Engineer: The target is endoribonuclease YbeY from Spiroplasma.

Target sequence: MQNLSFSNSTSLDLLEFQFLYEEIYAAAINTLSIKKPVLLSVNFIDKDEALNLNSYFRSKNYVPDVLSFPAELSDFSSILSEDEISEIGDIFICYDEALNKSKRYQHSIREEMAFLFVHGFLHLLGYDHEKSSLDEKVMFELQDSILLKIGISYNIVFDELDYLRG

Starting minibinder: DDDDDLDDLLELFRALLAFNSDDADDPLQVFMKLFERIVEDAEKNGNKRQARRRILRYLGMFIDMLDRIRKEEEEKER

This is the structural model for those sequences.
């Protein structure tokens, strides 16, 4: 049984990012001291499917680079319990929009894809950078800490903050 | 407590398919694609309890989405 399951409905070969996400997942489990299996899916989708999901389930009419659908009421303290397997939700990633954003904000595609996964993962765990400035700082510091364990330094630019908040 | 709650959800899924005669219904097609992914993942990894929770979650989100569409149509008519 894999803790991190993948699907790819695009025509792209994205296997290198599946390996990357396994590394980030391990780093995140370590950084957050998660004791029990945490189950989630990562789904690579094209622009049309990303728009449809965003429009129908989020009421937003733009192509997102990542969407996170948390499992209902994932209490972080219950995830730290050793007695229960916890499914935390699903992440959908649009490679084509990630590539556009990497060019716009001057990140490599590897850095952008890594950021999208760690960002989505923390959202599934209940972190929300929109609640307060303190919550935003905690979430971004955790993202940086996790990414640094695999040798990635991700520098959020000012205009990118507006996109992430929006 | 039934043997397999996933079988109950599969019957609900089949009922939804039989009820929907509109081939151009994009919201239902989006839900069905998600449902199919979850079933395939459960068959591959053997996680029937997880699959049931995921299906119920997306079914709830689908119902919420339909309610939002209905309310938006009512507001346009005012």
């Amino acid at each position: 049984m894999q803790n991190l399951s993948f699907s790819n409905s695009t025509s792209l070969d994205l296997l290198e990012f599946q390996f990357l996400y396994e590394e980030i997942y391990a780093a995140a489990i370590n950084t957050l001291s998660i004791k029990k299996p945490v189950l989630l899916s990562v789904n690579f989708i094209d622009k049309d499917e990303a728009l449809n999901l965003n429009s129908y389930f989020r009421s937003k009419n733009y192509v997102p680079d990542v969407l996170s659908f948390p499992a209902e009421l994932s209490d972080f303290s219950s995830i730290l319990s050793e007695d229960e397997i916890s499914e935390i939700g699903d992440i959908f990633i649009c490679y084509d929009e990630a590539l556009n954003k990497s060019k716009r904000y001057q990140h490599s595609i590897r850095e952008e894809m890594a950021f999208l996964f760690v960002h989505g993962f923390l959202h599934l765990l209940g972190y929300d950078h929109e609640k307060s400035s303190l919550d935003e700082k905690v979430m971004f510091e955790l993202q940086d800490s996790i990414l640094l364990k695999i040798g990635i330094s991700y520098n959020i630019v000012f205009d990118e903050l507006d996109y992430l908040r929006g | 407590d039934d043997d397999d709650d996933l079988d109950d959800l599969l019957e609900l899924f089949r009922a939804l398919l039989a009820f929907n005669s509109d081939d151009a219904d994009d919201p239902l097609q989006v839900f069905m694609k998600l449902f199919e992914r979850i079933v395939e993942d459960a068959e591959k990894n053997g996680n029937k309890r997880q699959a049931r929770r995921r299906i119920l979650r997306y079914l709830g989100m689908f119902i919420d989405m339909l309610d939002r569409i209905r309310k938006e149509e009512e507001e346009k008519e005012r």

All structures and outcomes here are computed predictions, not measurements, and real binding may differ.

The first trial gives the binder threonine in place of Asp26, glutamate in place of Arg37 and glutamine in place of Arg68. What happens?

Analyst: Asp26 grazes target Tyr56, Arg37 in helix 2 pairs with target Glu49, and Arg68 in helix 3 hydrogen-bonds to Tyr56's backbone. The edits are predicted to weaken binding. No reliable pose emerges, perhaps partly because Glu37 would repel Glu49.

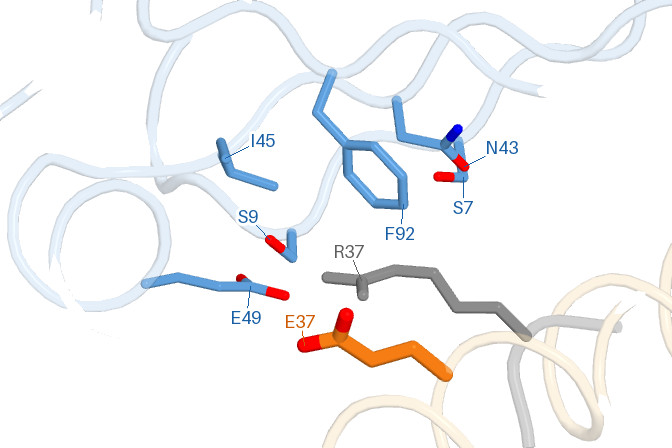
Glutamate (orange) in place of Arg37 (gray), with target residues including Ser9, Asn43 and Glu49 in blue. Each close-up shows one of several predicted models, with close polar atoms joined by dashes; the text counts only contacts that most of the models share.

Engineer: What about arginine in place of Gln29, threonine in place of Val30 and valine in place of Met65?

Analyst: Val30 and Met65 meet target Tyr56 from different helices, while Gln29 has no lasting contact. Binding is predicted to strengthen, making this the baseline. Thr30 touches target Leu53 and Tyr56, and Val65 adds target Phe57, suggesting that short branched residues suit this patch.

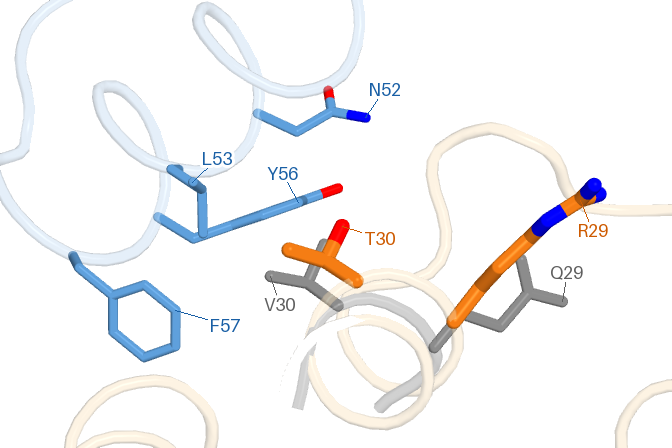
Threonine in place of Val30 and arginine in place of Gln29, with target Leu53 and Tyr56.

Engineer: And methionine in place of Arg37, histidine in place of Arg54, tyrosine in place of Phe62 and isoleucine in place of Val65?

Analyst: The arginines pair with target Glu49 and Asp90 respectively; Phe62 and Val65 border target Phe57. This is predicted to weaken binding greatly. The pose becomes uncertain, plausibly from losing those salt bridges.

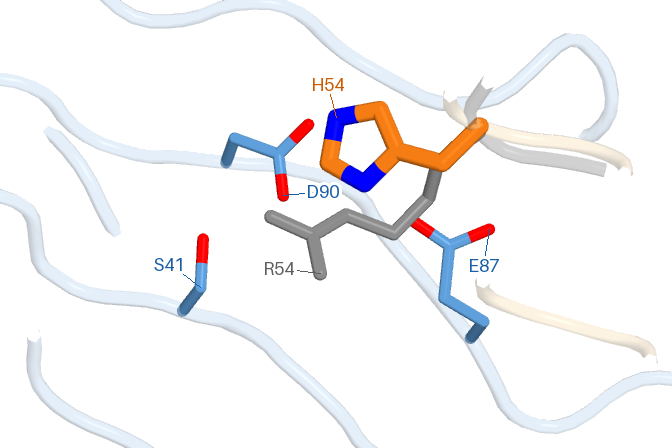
Histidine in place of Arg54, overlaid on the earlier pose, with target Ser41, Glu87 and Asp90.

Engineer: Leucine in place of Asp25, glutamate in place of Lys33, alanine in place of Val65 and tyrosine in place of Arg68?

Analyst: Lys33 skims target Glu49, and the others contact target Tyr56. Much weaker binding is predicted, with no dependable pose. The hold around Tyr56 may suffer from several sides.

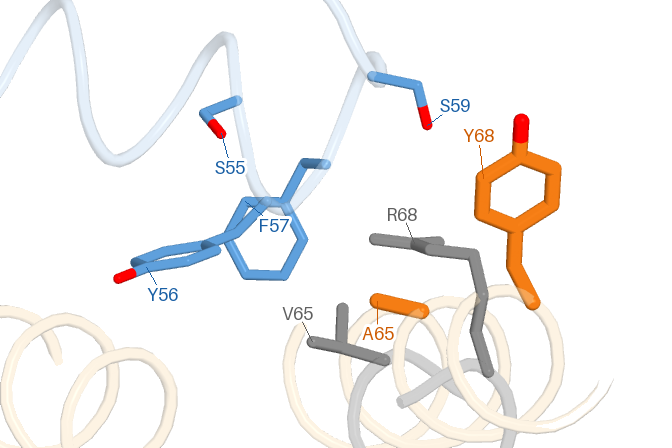
Alanine in place of Val65 and tyrosine in place of Arg68, with target Tyr56 and Phe57.

Engineer: How about glutamate in place of Lys33, isoleucine in place of Leu34 and leucine in place of Gln50?

Analyst: Lys33 lies near target Glu49, Leu34 against target Leu53, Phe57 and Phe92, and Gln50 against target Leu39 and Glu87. Predicted binding is about unchanged, so the baseline stays. The edited residues lose Phe92 and Leu39, and Glu33 faces a like charge, but a new salt bridge from binder Arg53 to Glu87 may compensate.

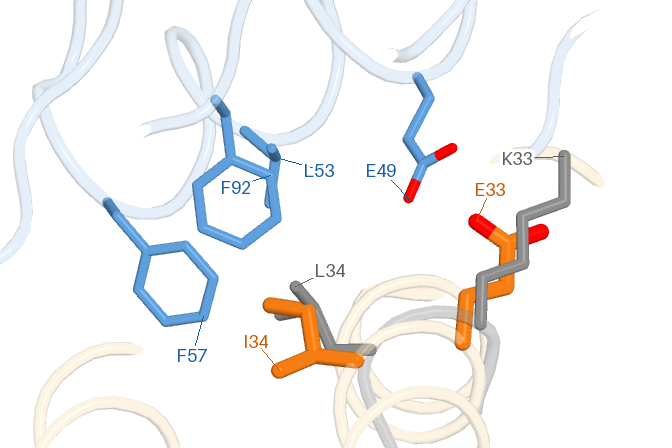
Isoleucine in place of Leu34 and glutamate in place of Lys33, with target Glu49, Leu53 and Phe92.

Engineer: Threonine in place of Asp41, tyrosine in place of Gln50 and phenylalanine in place of Tyr58?

Analyst: Asp41 hydrogen-bonds to target Ser5 and Tyr58 to target Asp90, while Gln50 touches target Leu39. Predicted binding holds about level, and the edits are dropped. Tyr50 bonds to target Ser41's backbone and Phe58 reaches target Phe92, gains possibly offset by lost hydrogen bonds.

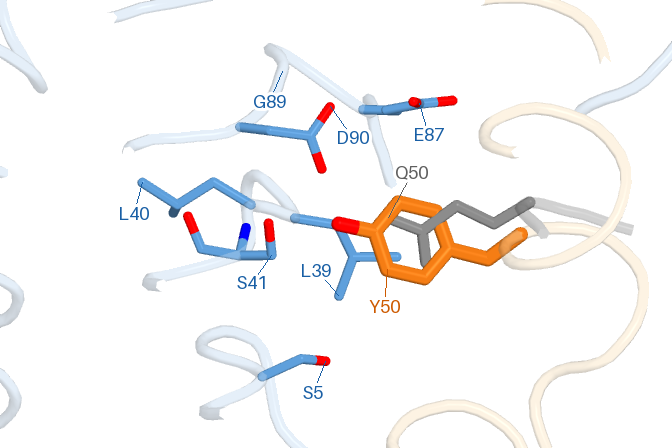
Tyrosine in place of Gln50, with target Leu39, Leu40, Ser41 and Glu87.

Engineer: What follows from tryptophan in place of Asp25, glutamine in place of Arg54 and aspartate in place of Arg68?

Analyst: Asp25 and Arg68 bond to target Tyr56, and Arg54 pairs with target Asp90. Binding is predicted to weaken sharply. Trp25 and Asp68 make no stable contact, and Gln54 hydrogen-bonds to Asp90 without complementing its charge. Either loss could matter.

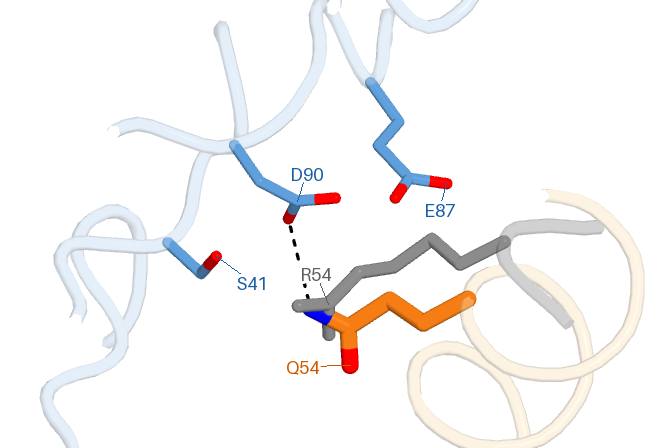
Glutamine in place of Arg54, with target Ser41, Glu87 and Asp90.

Engineer: Phenylalanine in place of Pro27, asparagine in place of Arg37, tyrosine in place of Gln50 and phenylalanine in place of Val65?

Analyst: Pro27 and Val65 rest on target Tyr56, Arg37 links target Ser7, Ser9 and Glu49, and Gln50 meets target Leu39. The set is predicted to weaken binding. The pose shifts, Asn37 keeps only Ser7, and binder Leu34 leaves target Leu53. The added rings may crowd the Tyr56 patch.

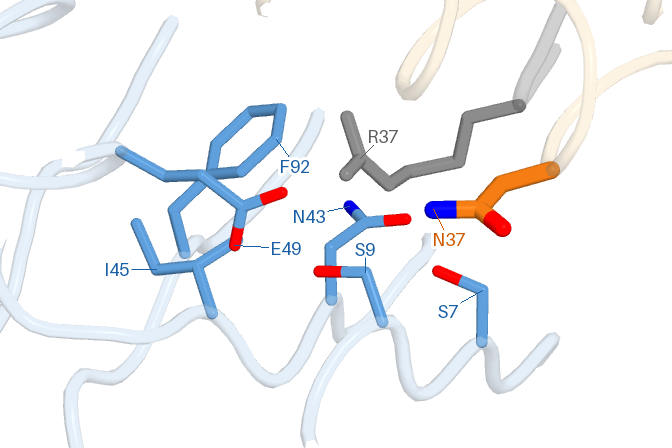
Asparagine in place of Arg37, with target Ser7, Ser9 and Glu49.

Engineer: And serine in place of Asn45, lysine in place of Met61 and proline in place of Val65?

Analyst: Loop residue Asn45 touches target Gln2, while Met61 and Val65 together cover target Tyr56, Phe57 and Phe69. A large weakening is predicted. The binder shifts, Lys61 loses Phe69 and Pro65 disengages. Proline probably distorts helix 3, and a charge may suit these rings poorly.

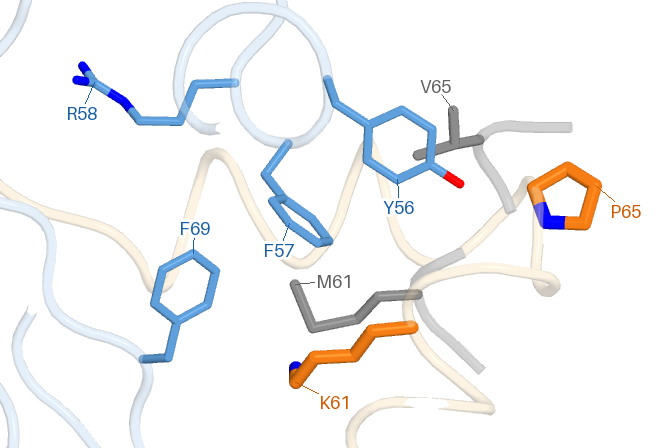
Lysine in place of Met61 and proline in place of Val65, with target Tyr56, Phe57 and Phe69.

Engineer: Phenylalanine in place of Leu34, glutamate in place of Arg54 and alanine in place of Arg68?

Analyst: Those residues engage target Leu53, Asp90 and Tyr56 respectively. Predicted binding weakens greatly, and no clear pose remains. Repulsion between Glu54 and Asp90 is one likely contributor.

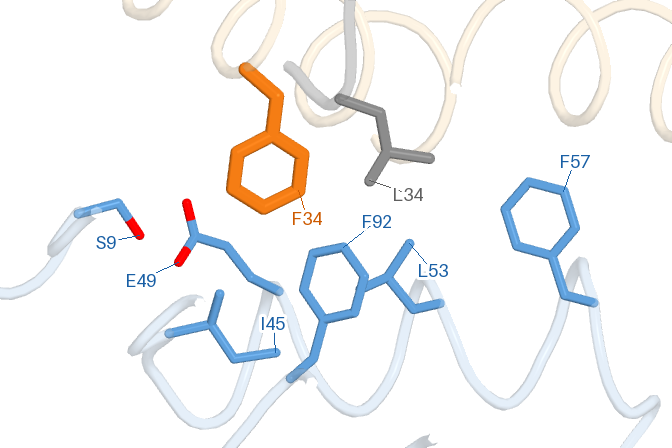
Phenylalanine in place of Leu34, with target Leu53, Phe57 and Phe92.

Engineer: What of glutamate in place of Leu34, arginine in place of Lys44 and histidine in place of Arg68?

Analyst: Leu34 occupies the hydrophobic patch; Lys44 and Arg68 bond to the target backbone at Phe6 and Tyr56. This trial is predicted to weaken binding severely, leaving the pose unresolved. Burying glutamate among nonpolar groups is probably costly.

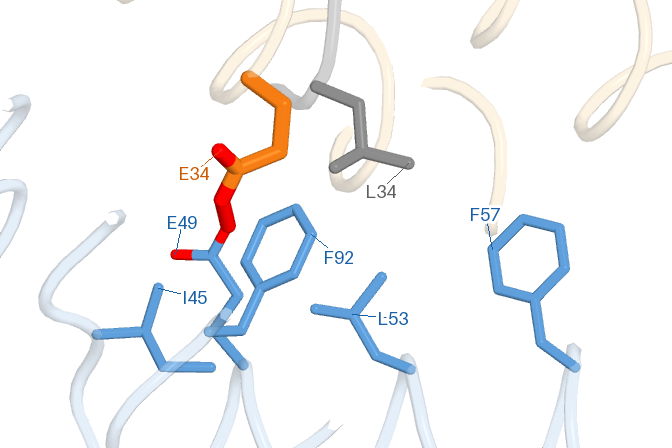
Glutamate in place of Leu34, with target Leu53, Phe57 and Phe92.

Engineer: Glycine in place of Asp26, valine in place of Asp41 and glutamine in place of Ala51?

Analyst: Asp26 brushes target Tyr56, Asp41 bonds to target Ser5, and Ala51 has no regular partner. These edits are predicted to strengthen binding and join the baseline. Val41 rests on target Ser41, and binder Asp25 gains a hydrogen bond to target Asn52. Valine may suit the target's strand while glycine frees the loop, but neither is tested alone.

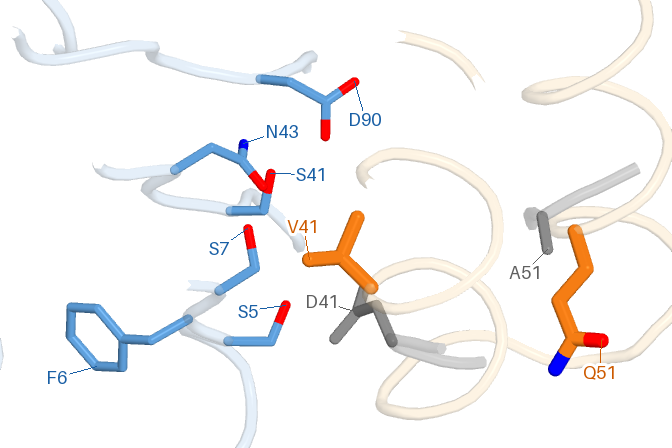
Valine in place of Asp41 and glutamine in place of Ala51, with target Ser5, Ser7 and Ser41.

Engineer: Tyrosine in place of Thr30, isoleucine in place of Leu34, glutamate in place of Lys44 and tyrosine in place of Arg54?

Analyst: Thr30 and Leu34 share target Leu53, Lys44 bonds to target Phe6, and Arg54 now pairs with target Glu87 and Asp90. Far weaker binding is predicted, without a trustworthy pose. Isoleucine appears tolerable earlier, so lost charge pairing or bulk at position 30 seems likelier to blame.

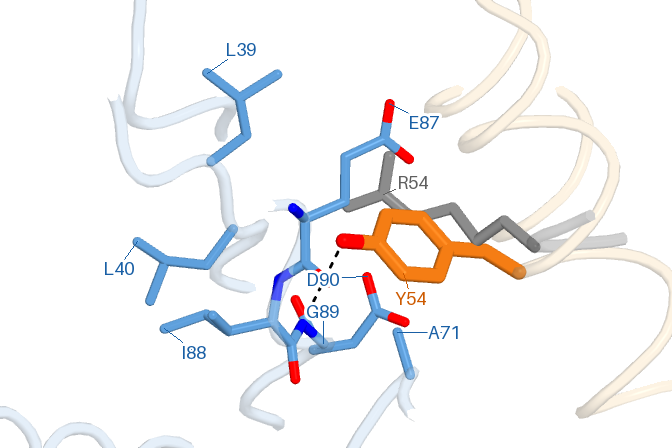
Tyrosine in place of Arg54, with target Glu87 and Asp90.

Engineer: How about serine in place of Ala24, threonine in place of Asp25, alanine in place of Arg53 and methionine in place of Arg57?

Analyst: Ala24 and Arg53 lack steady partners, Asp25 bonds to target Asn52 and Tyr56, and Arg57 bridges target Glu87 and Asp90. Binding is predicted to weaken greatly. The binder docks differently, with no edited residue engaged, suggesting that Arg57 or Asp25 helps set its orientation.

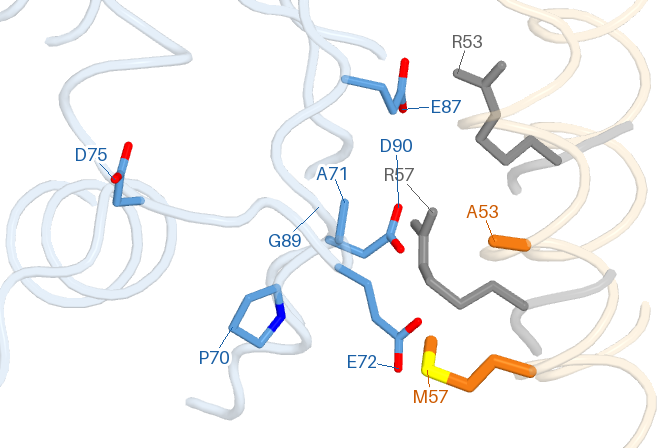
Methionine in place of Arg57 and alanine in place of Arg53, with target Ala71, Glu87 and Asp90.

Engineer: Alanine in place of Pro27, arginine in place of Lys44 and threonine in place of Asn45?

Analyst: Pro27 touches target Tyr56, Lys44 target Phe6, and Asn45 target Asn3, Ser5 and Leu39. The prediction is weaker binding. Ala27 and Arg44 keep those partners, but Thr45 disengages and binder Asp25 loses its hydrogen bonds, which may explain the drop.

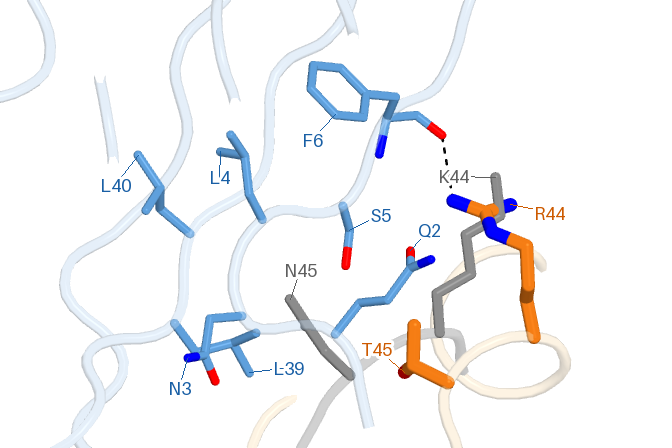
Threonine in place of Asn45 and arginine in place of Lys44, with target Asn3, Ser5 and Phe6.

Engineer: Arginine in place of Leu34, leucine in place of Arg53 and isoleucine in place of Arg57?

Analyst: Leu34 sits on the target's hydrophobic patch, Arg57 meets its acidic pair, and Arg53 is free. This is predicted to weaken binding drastically. No convincing pose forms, probably because charge now faces nonpolar groups and hydrocarbon faces acids.

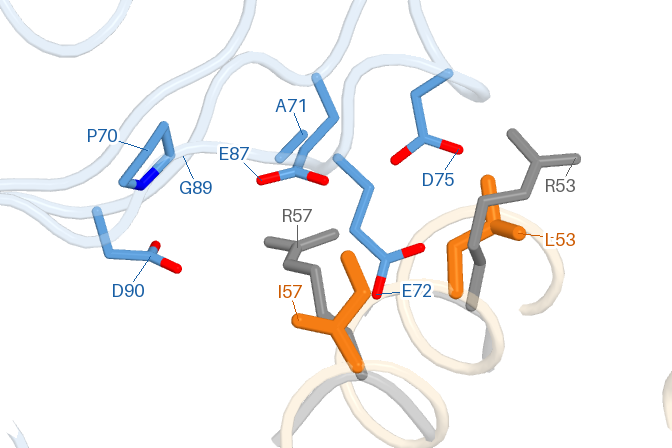
Isoleucine in place of Arg57 and leucine in place of Arg53, overlaid on the earlier pose, with target Glu87 and Asp90.

Engineer: And arginine in place of Lys33, asparagine in place of Arg37, tyrosine in place of Gln50 and phenylalanine in place of Tyr58?

Analyst: Lys33 touches target Glu49, Arg37 target Ser9 and Phe92, Gln50 target Ile85, and Tyr58 target Phe69 and Asp90. The combination is predicted to strengthen binding and becomes the baseline. In a shifted pose, Arg33 pairs with target Asp46, Tyr50 bonds to the target backbone at Leu40 and Ser41, and Phe58 reaches Phe92. All but Arg33 appear in earlier trials without a gain, so context probably matters.

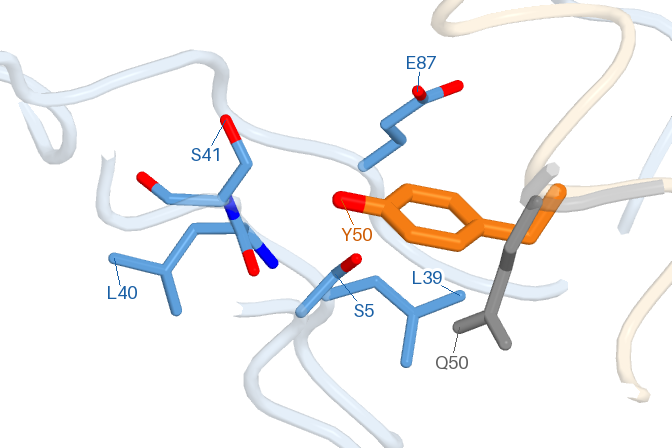
Tyrosine in place of Gln50, with the old binder overlaid on the new pose, beside target Leu39, Leu40 and Ser41.

Engineer: Leucine in place of Asp7, arginine in place of Glu36 and arginine in place of Lys76?

Analyst: They sit in helices 1, 2 and 3, none consistently touching the target. Binding is predicted to weaken greatly. The replacements also stay clear, and the contact changes elsewhere do not explain the result.

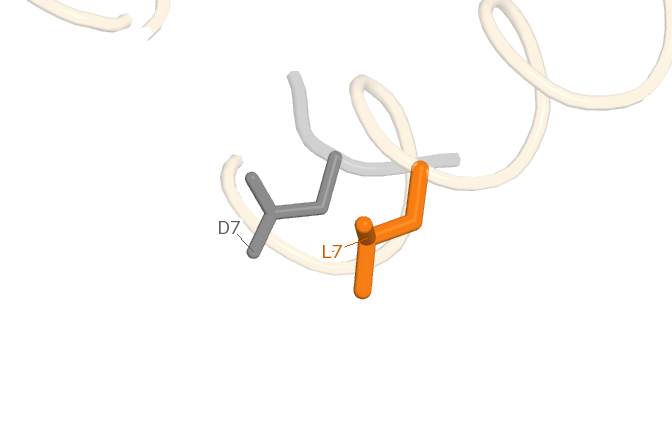
Leucine in place of Asp7, with no target residue near enough to draw.

Engineer: Which design is best overall?

Analyst: The one carrying the edits of trials 2, 12 and 17, which is predicted to bind far more strongly than the start.

Its sequence: DDDDDLDDLLELFRALLAFNSDDADGPLRTFMRLFENIVEVAEKNGNKRYQRRRILRFLGMFIDVLDRIRKEEEEKER

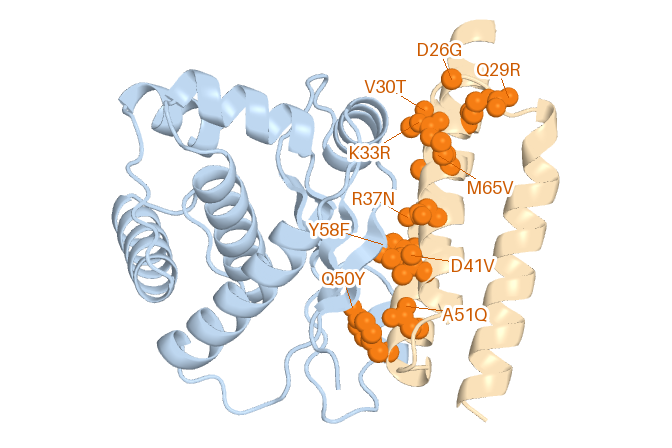
The final complex, with the target pale blue, the binder pale orange and side chains changed from the start as orange spheres.

Engineer: What does this target want from a binder?

Analyst: The predictions favor nonpolar cover for target Leu53, Tyr56, Phe57, Phe69 and Phe92, supplied by binder Pro27, Phe31, Leu34, Phe58, Met61 and Val65. They favor positive charge opposite the target's acids, with binder Arg57 at Glu87 and Asp90, and binder Arg33 at Asp46. Binder Tyr50 and Arg68 add hydrogen bonds to the target backbone, while compact, uncharged residues suit binder positions 30, 37 and 41.

They disfavor charge at binder positions 34 and 61, proline or a bulky ring at 65, and replacing Arg54, Arg57 or Arg68, although Arg54 is not among the final design's main contacts. Because every trial combines edits, each preference remains an inference.